Designing an antibody against a Kazal-like domain

The surface covered here belongs to a Kazal-like domain-containing protein from Noctuidae, a family of moths. It consists of a proline-rich loop with a lysine and several hydrophobic side chains, and a neighboring helix carrying glutamates. The binder is an antibody Fv with a heavy chain (HC) and a light chain (LC). All structures and outcomes come from computer prediction, and none has been tested experimentally.

Target: MDYKLVFFVALMMSSAMSVPRGPSCPCPKIYMPVCAMVSNHKTTFNSMCEYQCEQNFVLHNGGTMELLYTGSRCQ

Starting antibody: VH: QVQLQQSGAELVKPGASVKLSCKASGYTFKEEAMQWVKQRPGQGLEWIGEIWPRRGSANYNQKFKGKATLTVDTSSSTAYMQLSSLTSEDSAVYYCANDYRDKSYWGQGTTLTVSS VL: DVVMTQTPLSLPVSLGDQASISCRSSQSLEFSIGISLLHWYLQKPGQSPKLLIYKASNRASGVPDRFSGSGSGTDFTLKISRVEAEDLGVYFCSQSLYPPVTFGGGTKLEIK

A model of the two together, with the target as the first chain:
Amino acid sequence: MDYKLVFFVALMMSSAMSVPRGPSCPCPKIYMPVCAMVSNHKTTFNSMCEYQCEQNFVLHNGGTMELLYTGSRCQ
Amino acid sequence: QVQLQQSGAELVKPGASVKLSCKASGYTFKEEAMQWVKQRPGQGLEWIGEIWPRRGSANYNQKFKGKATLTVDTSSSTAYMQLSSLTSEDSAVYYCANDYRDKSYWGQGTTLTVSS
Amino acid sequence: DVVMTQTPLSLPVSLGDQASISCRSSQSLEFSIGISLLHWYLQKPGQSPKLLIYKASNRASGVPDRFSGSGSGTDFTLKISRVEAEDLGVYFCSQSLYPPVTFGGGTKLEIK
């Protein structure tokens, strides 16, 4: 697990010219939930920003992600 | 009900490292970031950073880069914070929190004392 | 970092008095129209902070209606209409719009 933090810092430092959304993705802390399908599992995110952060990670690693709706938790 | 149960008080010598733990229950651990906060007597509250359990990545307050390392073990729903190269400035109460403003859960705090 | 300035540092009151605590931020905390990411916490002795008010004016679950928050932009106020003994402790404001999260220095509410 420690290599993820080292890799994370290095990726942050090198991302000035590229778009790979790696390990760091800070968001405002607000509860405005959205529901998404993440690799065939419904998942609630606490905000659109946090959904977008996870989307970058999931898509970069070959998974699938689809926004289902906004305004409430997954039912 | 949501609970964040933190590890017990630590007394350590300067220069050492310590690893504090925070065990979560009552929500889906991998879906929400775990935040960490430092409180020194008379110096208020300082946000250290957060870790996202699903991807294992952390966002740090610049002040704590190099001092704090955040990790998780999703199989045990436990978050960890390691503090390195300890000095007396690291003596504080440390909280873990799942705090999204209208949903706010804090651990009970862990007291760290760094003493020569 | 966004600097959060609270006044006063100490607020002695008699039971039943109104109390008012000010929080000022170094930059606007408006997330969107009508939504400011400014929050208030109460920390009682020996306890962790507890959310009191979120998004400037919304009471957290279980918080009595004698607590109210107001303000926008950079200037915010917490009011307690009739102070009770259980209200003793340290009040903190906090902003969550611009990482890192930052806190005010605290206001100690104490009974004369």
């Amino acid at each position: 697990m420690d290599y993820k933090l080292v890799f994370f810092v290095a990726l942050m430092m090198s991302s000035a010219m590229s778009v790979p959304r790696g390990p760091s993705c800070p968001c405002p802390k607000i509860y405005m939930p959205v529901c998404a399908m993440v690799s065939n599992h419904k998942t609630t995110f606490n905000s659109m920003c946090e959904y977008q952060c996870e989307q970058n990670f999931v898509l970069h690693n070959g998974g699938t992600m689809e926004l289902l709706y906004t305004g409430s938790r997954c039912q | 009900q949501v609970q964040l149960q933190q590890s017990g008080a630590e007394l350590v010598k300067p220069g050492a490292s310590v690893k504090l733990s925070c065990k979560a229950s009552g929500y889906t651990f991998k879906e929400e970031a775990m935040q960490w906060v430092k409180q020194r007597p008379g110096q208020g509250l300082e946000w250290i950073g957060e870790i996202w359990p699903r991807r294992g990545s952390a966002n740090y307050n610049q002040k704590f880069k190099g001092k704090a390392t955040l990790t998780v073990d999703t199989s045990s729903s436990t978050a960890y914070m390691q503090l390195s190269s300890l000095t007396s400035e690291d003596s504080a109460v440390y909280y873990c929190a799942n705090d999204y403003r209208d949903k706010s859960y804090w651990g009970q705090g862990t007291t760290l004392t760094v003493s020569s | 970092d966004v600097v959060m300035t609270q006044t006063p540092l100490s607020l002695p009151v008699s039971l039943g008095d109104q109390a008012s605590i000010s929080c000022r931020s170094s930059q606007s905390l408006e997330f969107s129209i009508g939504i400011s990411l400014l929050h208030w916490y109460l920390q009682k002795p020996g306890q962790s902070p507890k959310l009191l008010i979120y998004k400037a004016s919304n009471r957290a679950s279980g918080v009595p209606d004698r607590f109210s928050g107001s303000g926008s932009g950079t200037d915010f106020t917490l009011k307690i209409s009739r102070v009770e003994a259980e209200d003793l402790g340290v009040y903190f404001c906090s902003q969550s719009l611009y990482p890192p999260v930052t806190f005010g220095g605290g206001t100690k509410l104490e009974i004369k």

Numbering runs sequentially along each chain. Antibody residues are marked HC or LC, and unmarked ones are the target's. Each step makes replacements in the best design so far, called the reference.

What happens with HC S57D/R101Y and LC S96A/P99D? HC Ser57 grazes Pro23, HC Arg101 has no steady partner, LC Ser96 hydrogen-bonds to the Lys29 backbone, and LC Pro99 rests on Pro26. Predicted affinity falls. HC Tyr101 reaches Lys29, but LC Ala96 keeps only the bond between backbones, LC Asp99 hardly meets Pro26, and HC Asn59 loses its hydrogen bonds to Ser24 and Cys25. A looser hold on the loop may be responsible.

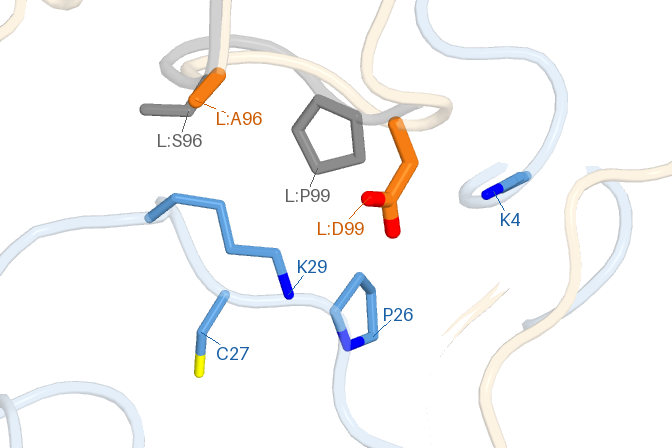
LC S96A/P99D near Pro26, Cys27 and Lys29, with old side chains in gray, new ones in orange and target residues in blue. These views use one predicted model apiece and draw its polar contacts as dashes; some don't hold up in repeat predictions, and the text doesn't count them.

What does HC E32N do, where the glutamate only brushes Asn46? It is predicted to be neutral. The asparagine hydrogen-bonds to Asn46, perhaps gaining little over bonding to water.

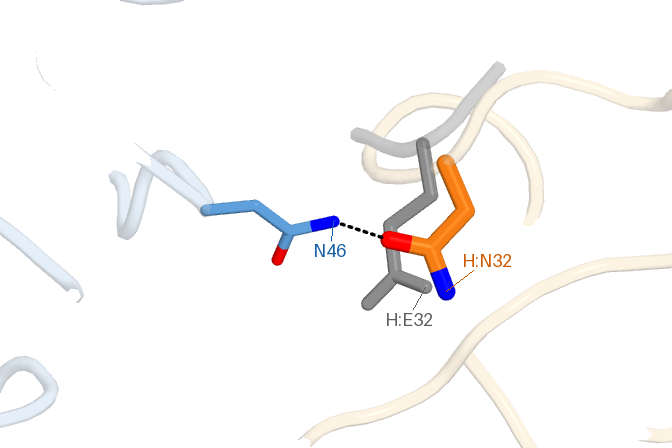
HC E32N beside Asn46.

How about HC E31Y/A58W/D102M with LC P99V? HC Glu31 lightly touches Thr43 and Thr44, HC Ala58 skims Ser24, HC Asp102 lies against Tyr31, and LC Pro99 against Pro26. This variant is less likely to bind, by the model. It has no reliable pose, so contacts cannot explain the result, and the starting design remains the reference.

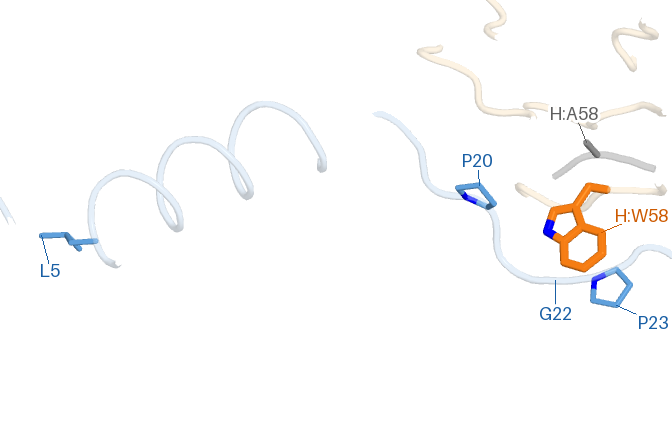
HC A58W with Pro20, Gly22 and Pro23.

What comes of HC W52Y, at a CDR-H2 tryptophan that presses against the helix's Glu50? Computed binding goes up, and this becomes the reference. The tyrosine keeps that packing and hydrogen-bonds to both Lys29 and Glu50. Its hydroxyl can donate and accept, which probably suits these oppositely charged groups better than tryptophan, only a donor.

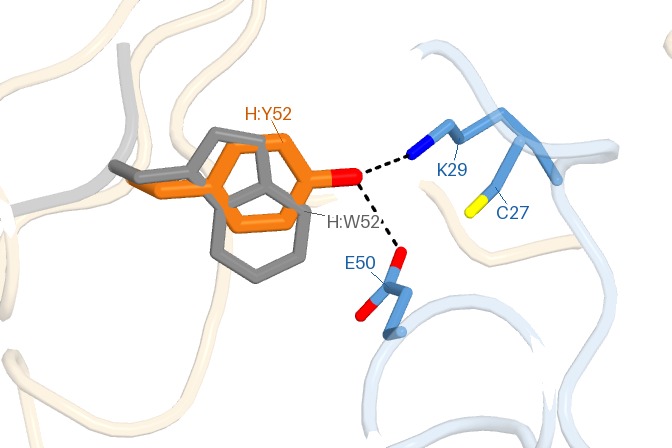
HC W52Y among Cys27, Lys29 and Glu50.

And HC A58T/R101M? The alanine just reaches Ser24, and the arginine just reaches Lys29. The result is expected to be a stronger binder, and both replacements are kept. HC Thr58 stays at the margin, while HC Met101 packs along Lys29. An uncharged chain plausibly suits the lysine's hydrocarbon stem better than another positive charge, though neither replacement is tested alone.

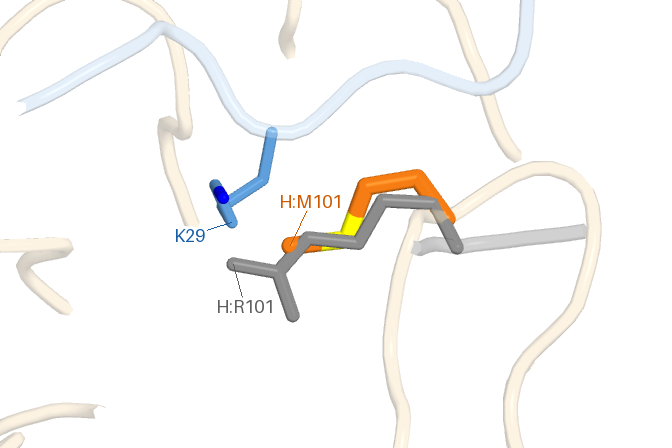
HC R101M next to Lys29.

What follows from HC R54Y with LC P99G? The arginine makes glancing contact with Thr43 and Glu54, and the proline sits on Pro26 and Cys27. The pair is predicted to be deleterious. HC Tyr54 leans on Glu54, but LC Gly99 has no lasting contact, and LC Phe31 leaves Met32. Lost packing, a more flexible CDR-L3 or the missing charge near Glu54 could each contribute.

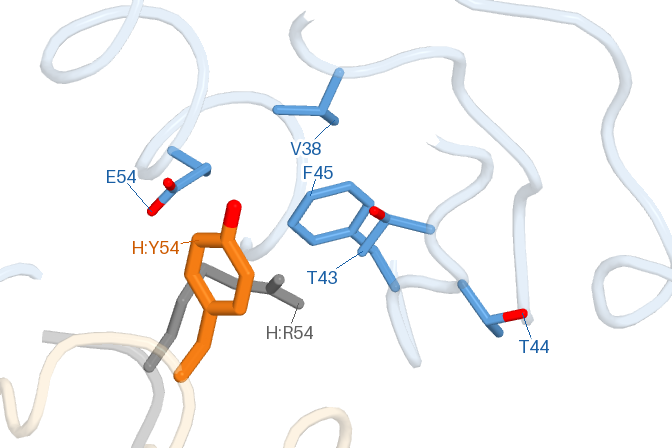
HC R54Y near Thr43, Phe45 and Glu54.

Does HC S57G matter, at a serine with no steady target contact? Predicted affinity is essentially unchanged. The glycine grazes Pro23, HC Arg55 settles against that proline, and the HC Thr58 backbone bonds to Ser24. These contacts at the rim seem to count for little, and the reference stands.

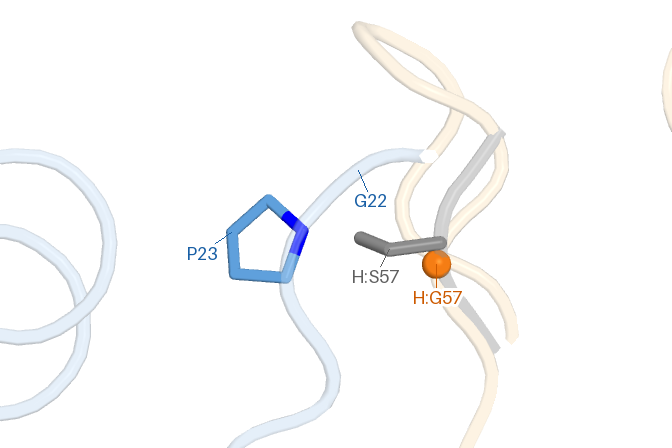
HC S57G beside Gly22 and Pro23.

What about HC E32N/Y100V with LC F31L/V101Q? HC Glu32 now contacts Asn46 and forms a salt bridge with Arg73. HC Tyr100, in CDR-H3, touches Ile30, Tyr31, Asn46 and Glu50, hydrogen-bonding to Glu50 and the Tyr31 backbone. LC Phe31 covers Ile30 and Met32, and LC Val101 brushes Lys29. Computed binding goes down sharply, and no dependable pose emerges. Losing the well-connected tyrosine is a likely cause, since valine has neither its reach nor its hydroxyl, but the other replacements may share the blame.

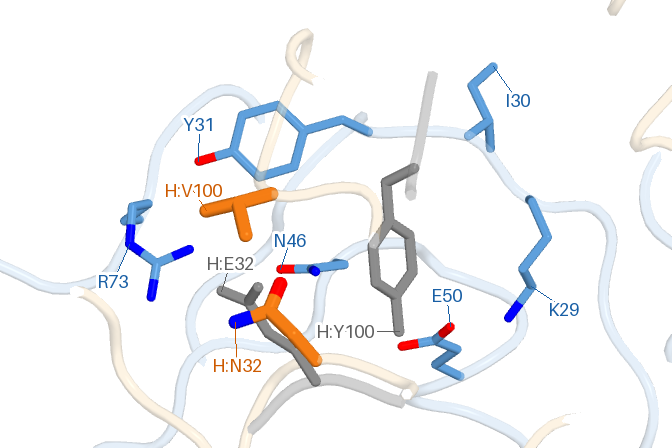
HC E32N/Y100V laid onto the reference pose, with Lys29, Ile30, Tyr31, Asn46, Glu50 and Arg73.

Where does HC R55I with LC Y98G lead? The arginine pairs with Glu54 and lies against Phe57, while the tyrosine has no regular partner on the target. The model expects a weaker binder. HC Ile55 packs against Glu54 and Phe57 and bonds backbone to backbone with Gly22, and HC Arg54 takes over the salt bridge. LC Gly98 makes no steady contact. The contacts offer no clear explanation, though glycine might loosen CDR-L3.

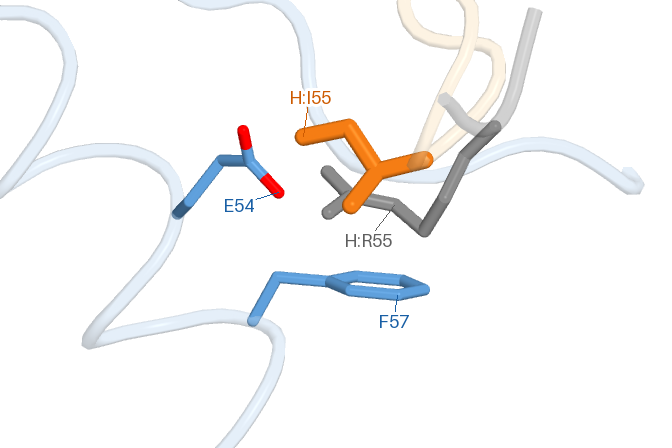
HC R55I with Glu54 and Phe57.

What is the effect of HC K103I? This lysine rests on Tyr31, close to the like charge of Arg73. Predicted affinity drops. Isoleucine still meets Tyr31 and removes the repulsion, but HC Gln35 loses contact with Lys29, and HC Tyr100 with Ile30. The branched side chain may disturb how CDR-H3 sits.

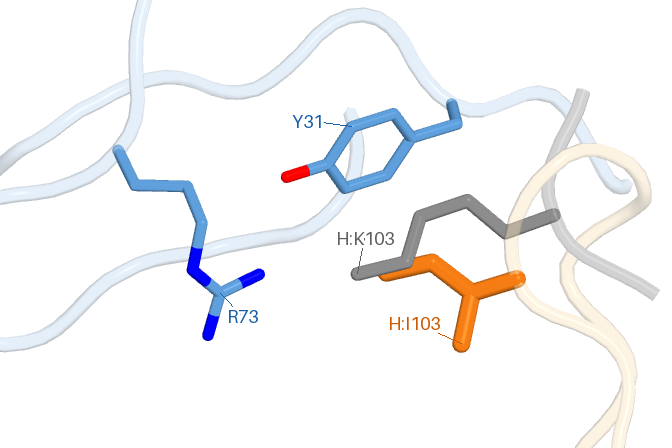
HC K103I near Tyr31 and Arg73.

How does HC A33S with LC F31Y/Y98K/P99L fare? HC Ala33 is only just in touch with Lys29, LC Phe31 lies over Ile30 and Met32, LC Tyr98 has no steady contact, and LC Pro99 meets Pro26 and Cys27. The set is predicted to be beneficial and becomes the reference. HC Ser33 hydrogen-bonds to Lys29, and both LC Leu99 and HC Tyr100 now pack against that lysine. LC Leu99 also keeps Pro26. LC Tyr31 adds Pro28, which LC Leu97 gives up, and LC Lys98 stays clear of the target. Enclosing Lys29 more fully is a plausible reason, although no single replacement can be credited.

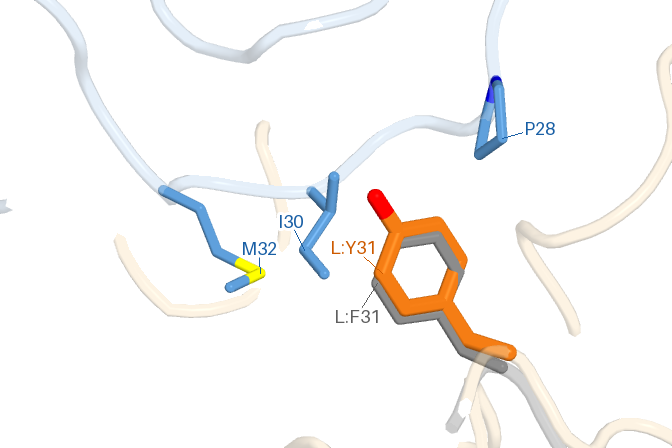
LC F31Y with Pro28, Ile30 and Met32.

What does HC R55I do by itself, with the arginine still engaging Glu54 and Phe57? Computed binding holds level, so the reference is retained. Isoleucine packs on both residues, and HC Arg54 again supplies the salt bridge, apparently compensating. This casts suspicion on LC Y98G in the earlier pairing, though the reference has changed since.

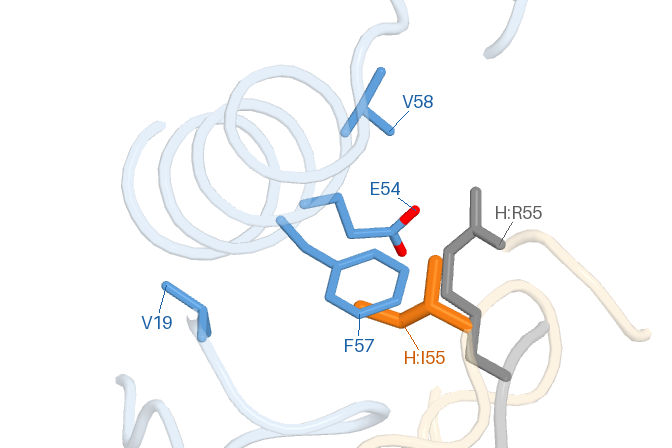
HC R55I near Glu54, Phe57 and Val58.

And HC R55I/S57G, replacing that same arginine along with the unengaged serine? The combination is predicted to be neutral. HC Ile55 bonds to the Gly22 backbone, HC Gly57 skims Gly22 and Pro23, and HC Arg54 pairs with Glu54. As with the isoleucine alone, HC Glu31 gains Thr43 while HC Met101 leaves Lys29, so gains and losses may cancel.

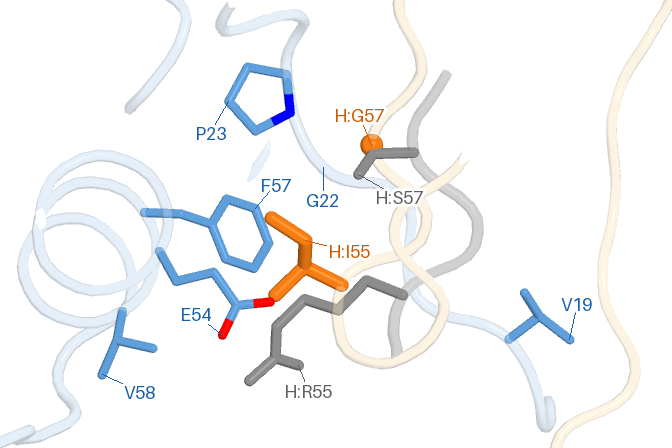
HC R55I/S57G with Gly22, Pro23, Glu54 and Phe57.

What happens with HC T58D, where the threonine lightly touches Ser24? By the model, binding becomes less likely. The aspartate forms a salt bridge with Arg21, and nearby backbone bonds form to Arg21 and Gly22. However, HC Glu31 and HC Glu32 both lose their salt bridges to Arg73. Gripping one edge of the site seems to cost better contacts at another.

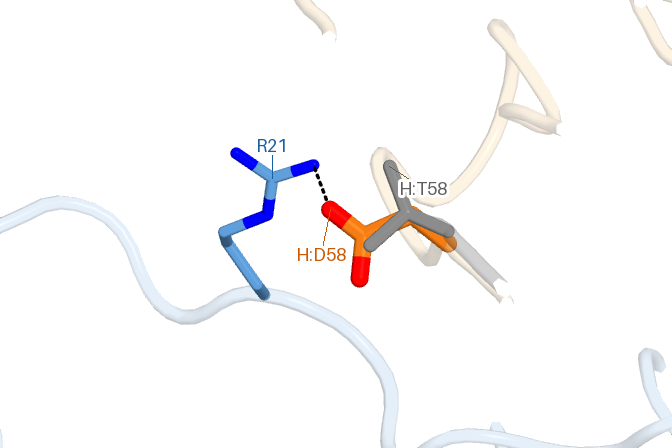
HC T58D beside Arg21.

What of HC R54G/R55L/Y100G/M101L? Both arginines contact Glu54, with HC Arg55 also on Phe57. HC Tyr100 spans Lys29, Ile30, Tyr31, Asn46 and Glu50, and HC Met101 flanks Lys29. Predicted affinity falls steeply. The pose shifts: HC Leu55 moves to Val38 and Phe45 while still touching Glu54, HC Leu101 goes to Tyr31 and Pro33, and both glycines make only faint contact. HC Glu50 ends up near the like-charged target Glu50. Removing the central tyrosine and both positive partners for Glu54 probably unseats the antibody.

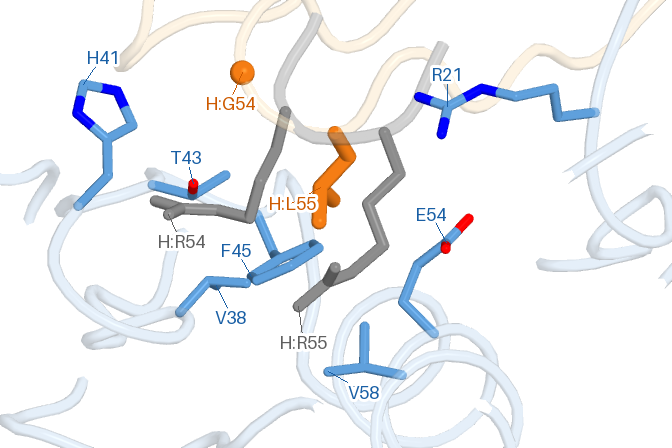
HC R54G/R55L, with the old binder laid onto the new pose, near Val38, His41, Phe45 and Glu54.

Does LC L29V/S36D make a difference, at CDR-L1 positions without steady target contacts? Computed binding stays about the same. Neither new side chain engages the target, which probably explains the indifference.

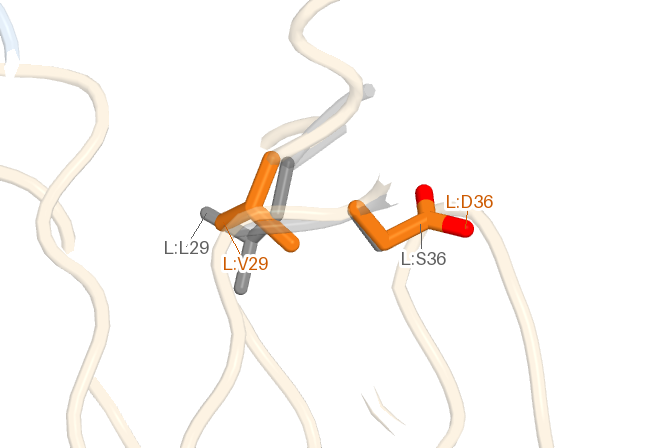
LC L29V/S36D, with no target residue close enough to be drawn.

The best design overall carries HC A33S/W52Y/A58T/R101M and LC F31Y/Y98K/P99L. It is expected to be a much stronger binder than the start, and its interface is modelled with confidence.

Final antibody: VH: QVQLQQSGAELVKPGASVKLSCKASGYTFKEESMQWVKQRPGQGLEWIGEIYPRRGSTNYNQKFKGKATLTVDTSSSTAYMQLSSLTSEDSAVYYCANDYMDKSYWGQGTTLTVSS VL: DVVMTQTPLSLPVSLGDQASISCRSSQSLEYSIGISLLHWYLQKPGQSPKLLIYKASNRASGVPDRFSGSGSGTDFTLKISRVEAEDLGVYFCSQSLKLPVTFGGGTKLEIK

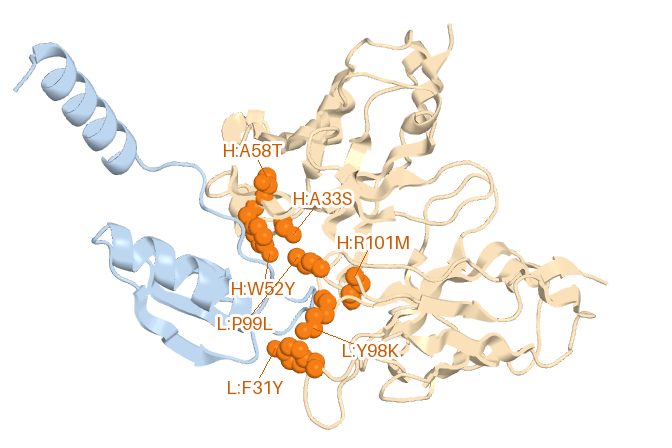
The final complex, with the target in pale blue, the antibody in pale orange and side chains that differ from the start as orange spheres.

The predictions favor a binder built around Lys29. Polar partners come from HC Glu50, HC Ser33 and HC Tyr52, uncharged packing from HC Met101 and LC Leu99, and backbone hydrogen bonds from LC Ser96. Tyrosines at HC 52 and 100 both bond to the target's Glu50, and the first is the only replacement shown to help on its own. An aromatic ring at LC 31 covers Pro28, Ile30 and Met32, while HC Asn59 holds the Cys25 backbone. Around the rim, the favored designs keep an arginine at HC 54 or 55 for Glu54, glutamates at HC 31 and 32 facing Arg73, and lysine at HC 103 against Tyr31.

The predictions argue against aspartate at HC 58 and isoleucine at HC 103. Less certainly, since these appear only in combinations, they discourage shrinking HC Tyr100, removing both CDR-H2 arginines, and placing glycine at LC 98 or 99. Extra contacts with the Arg21 to Ser24 stretch bring no computed gain in these steps.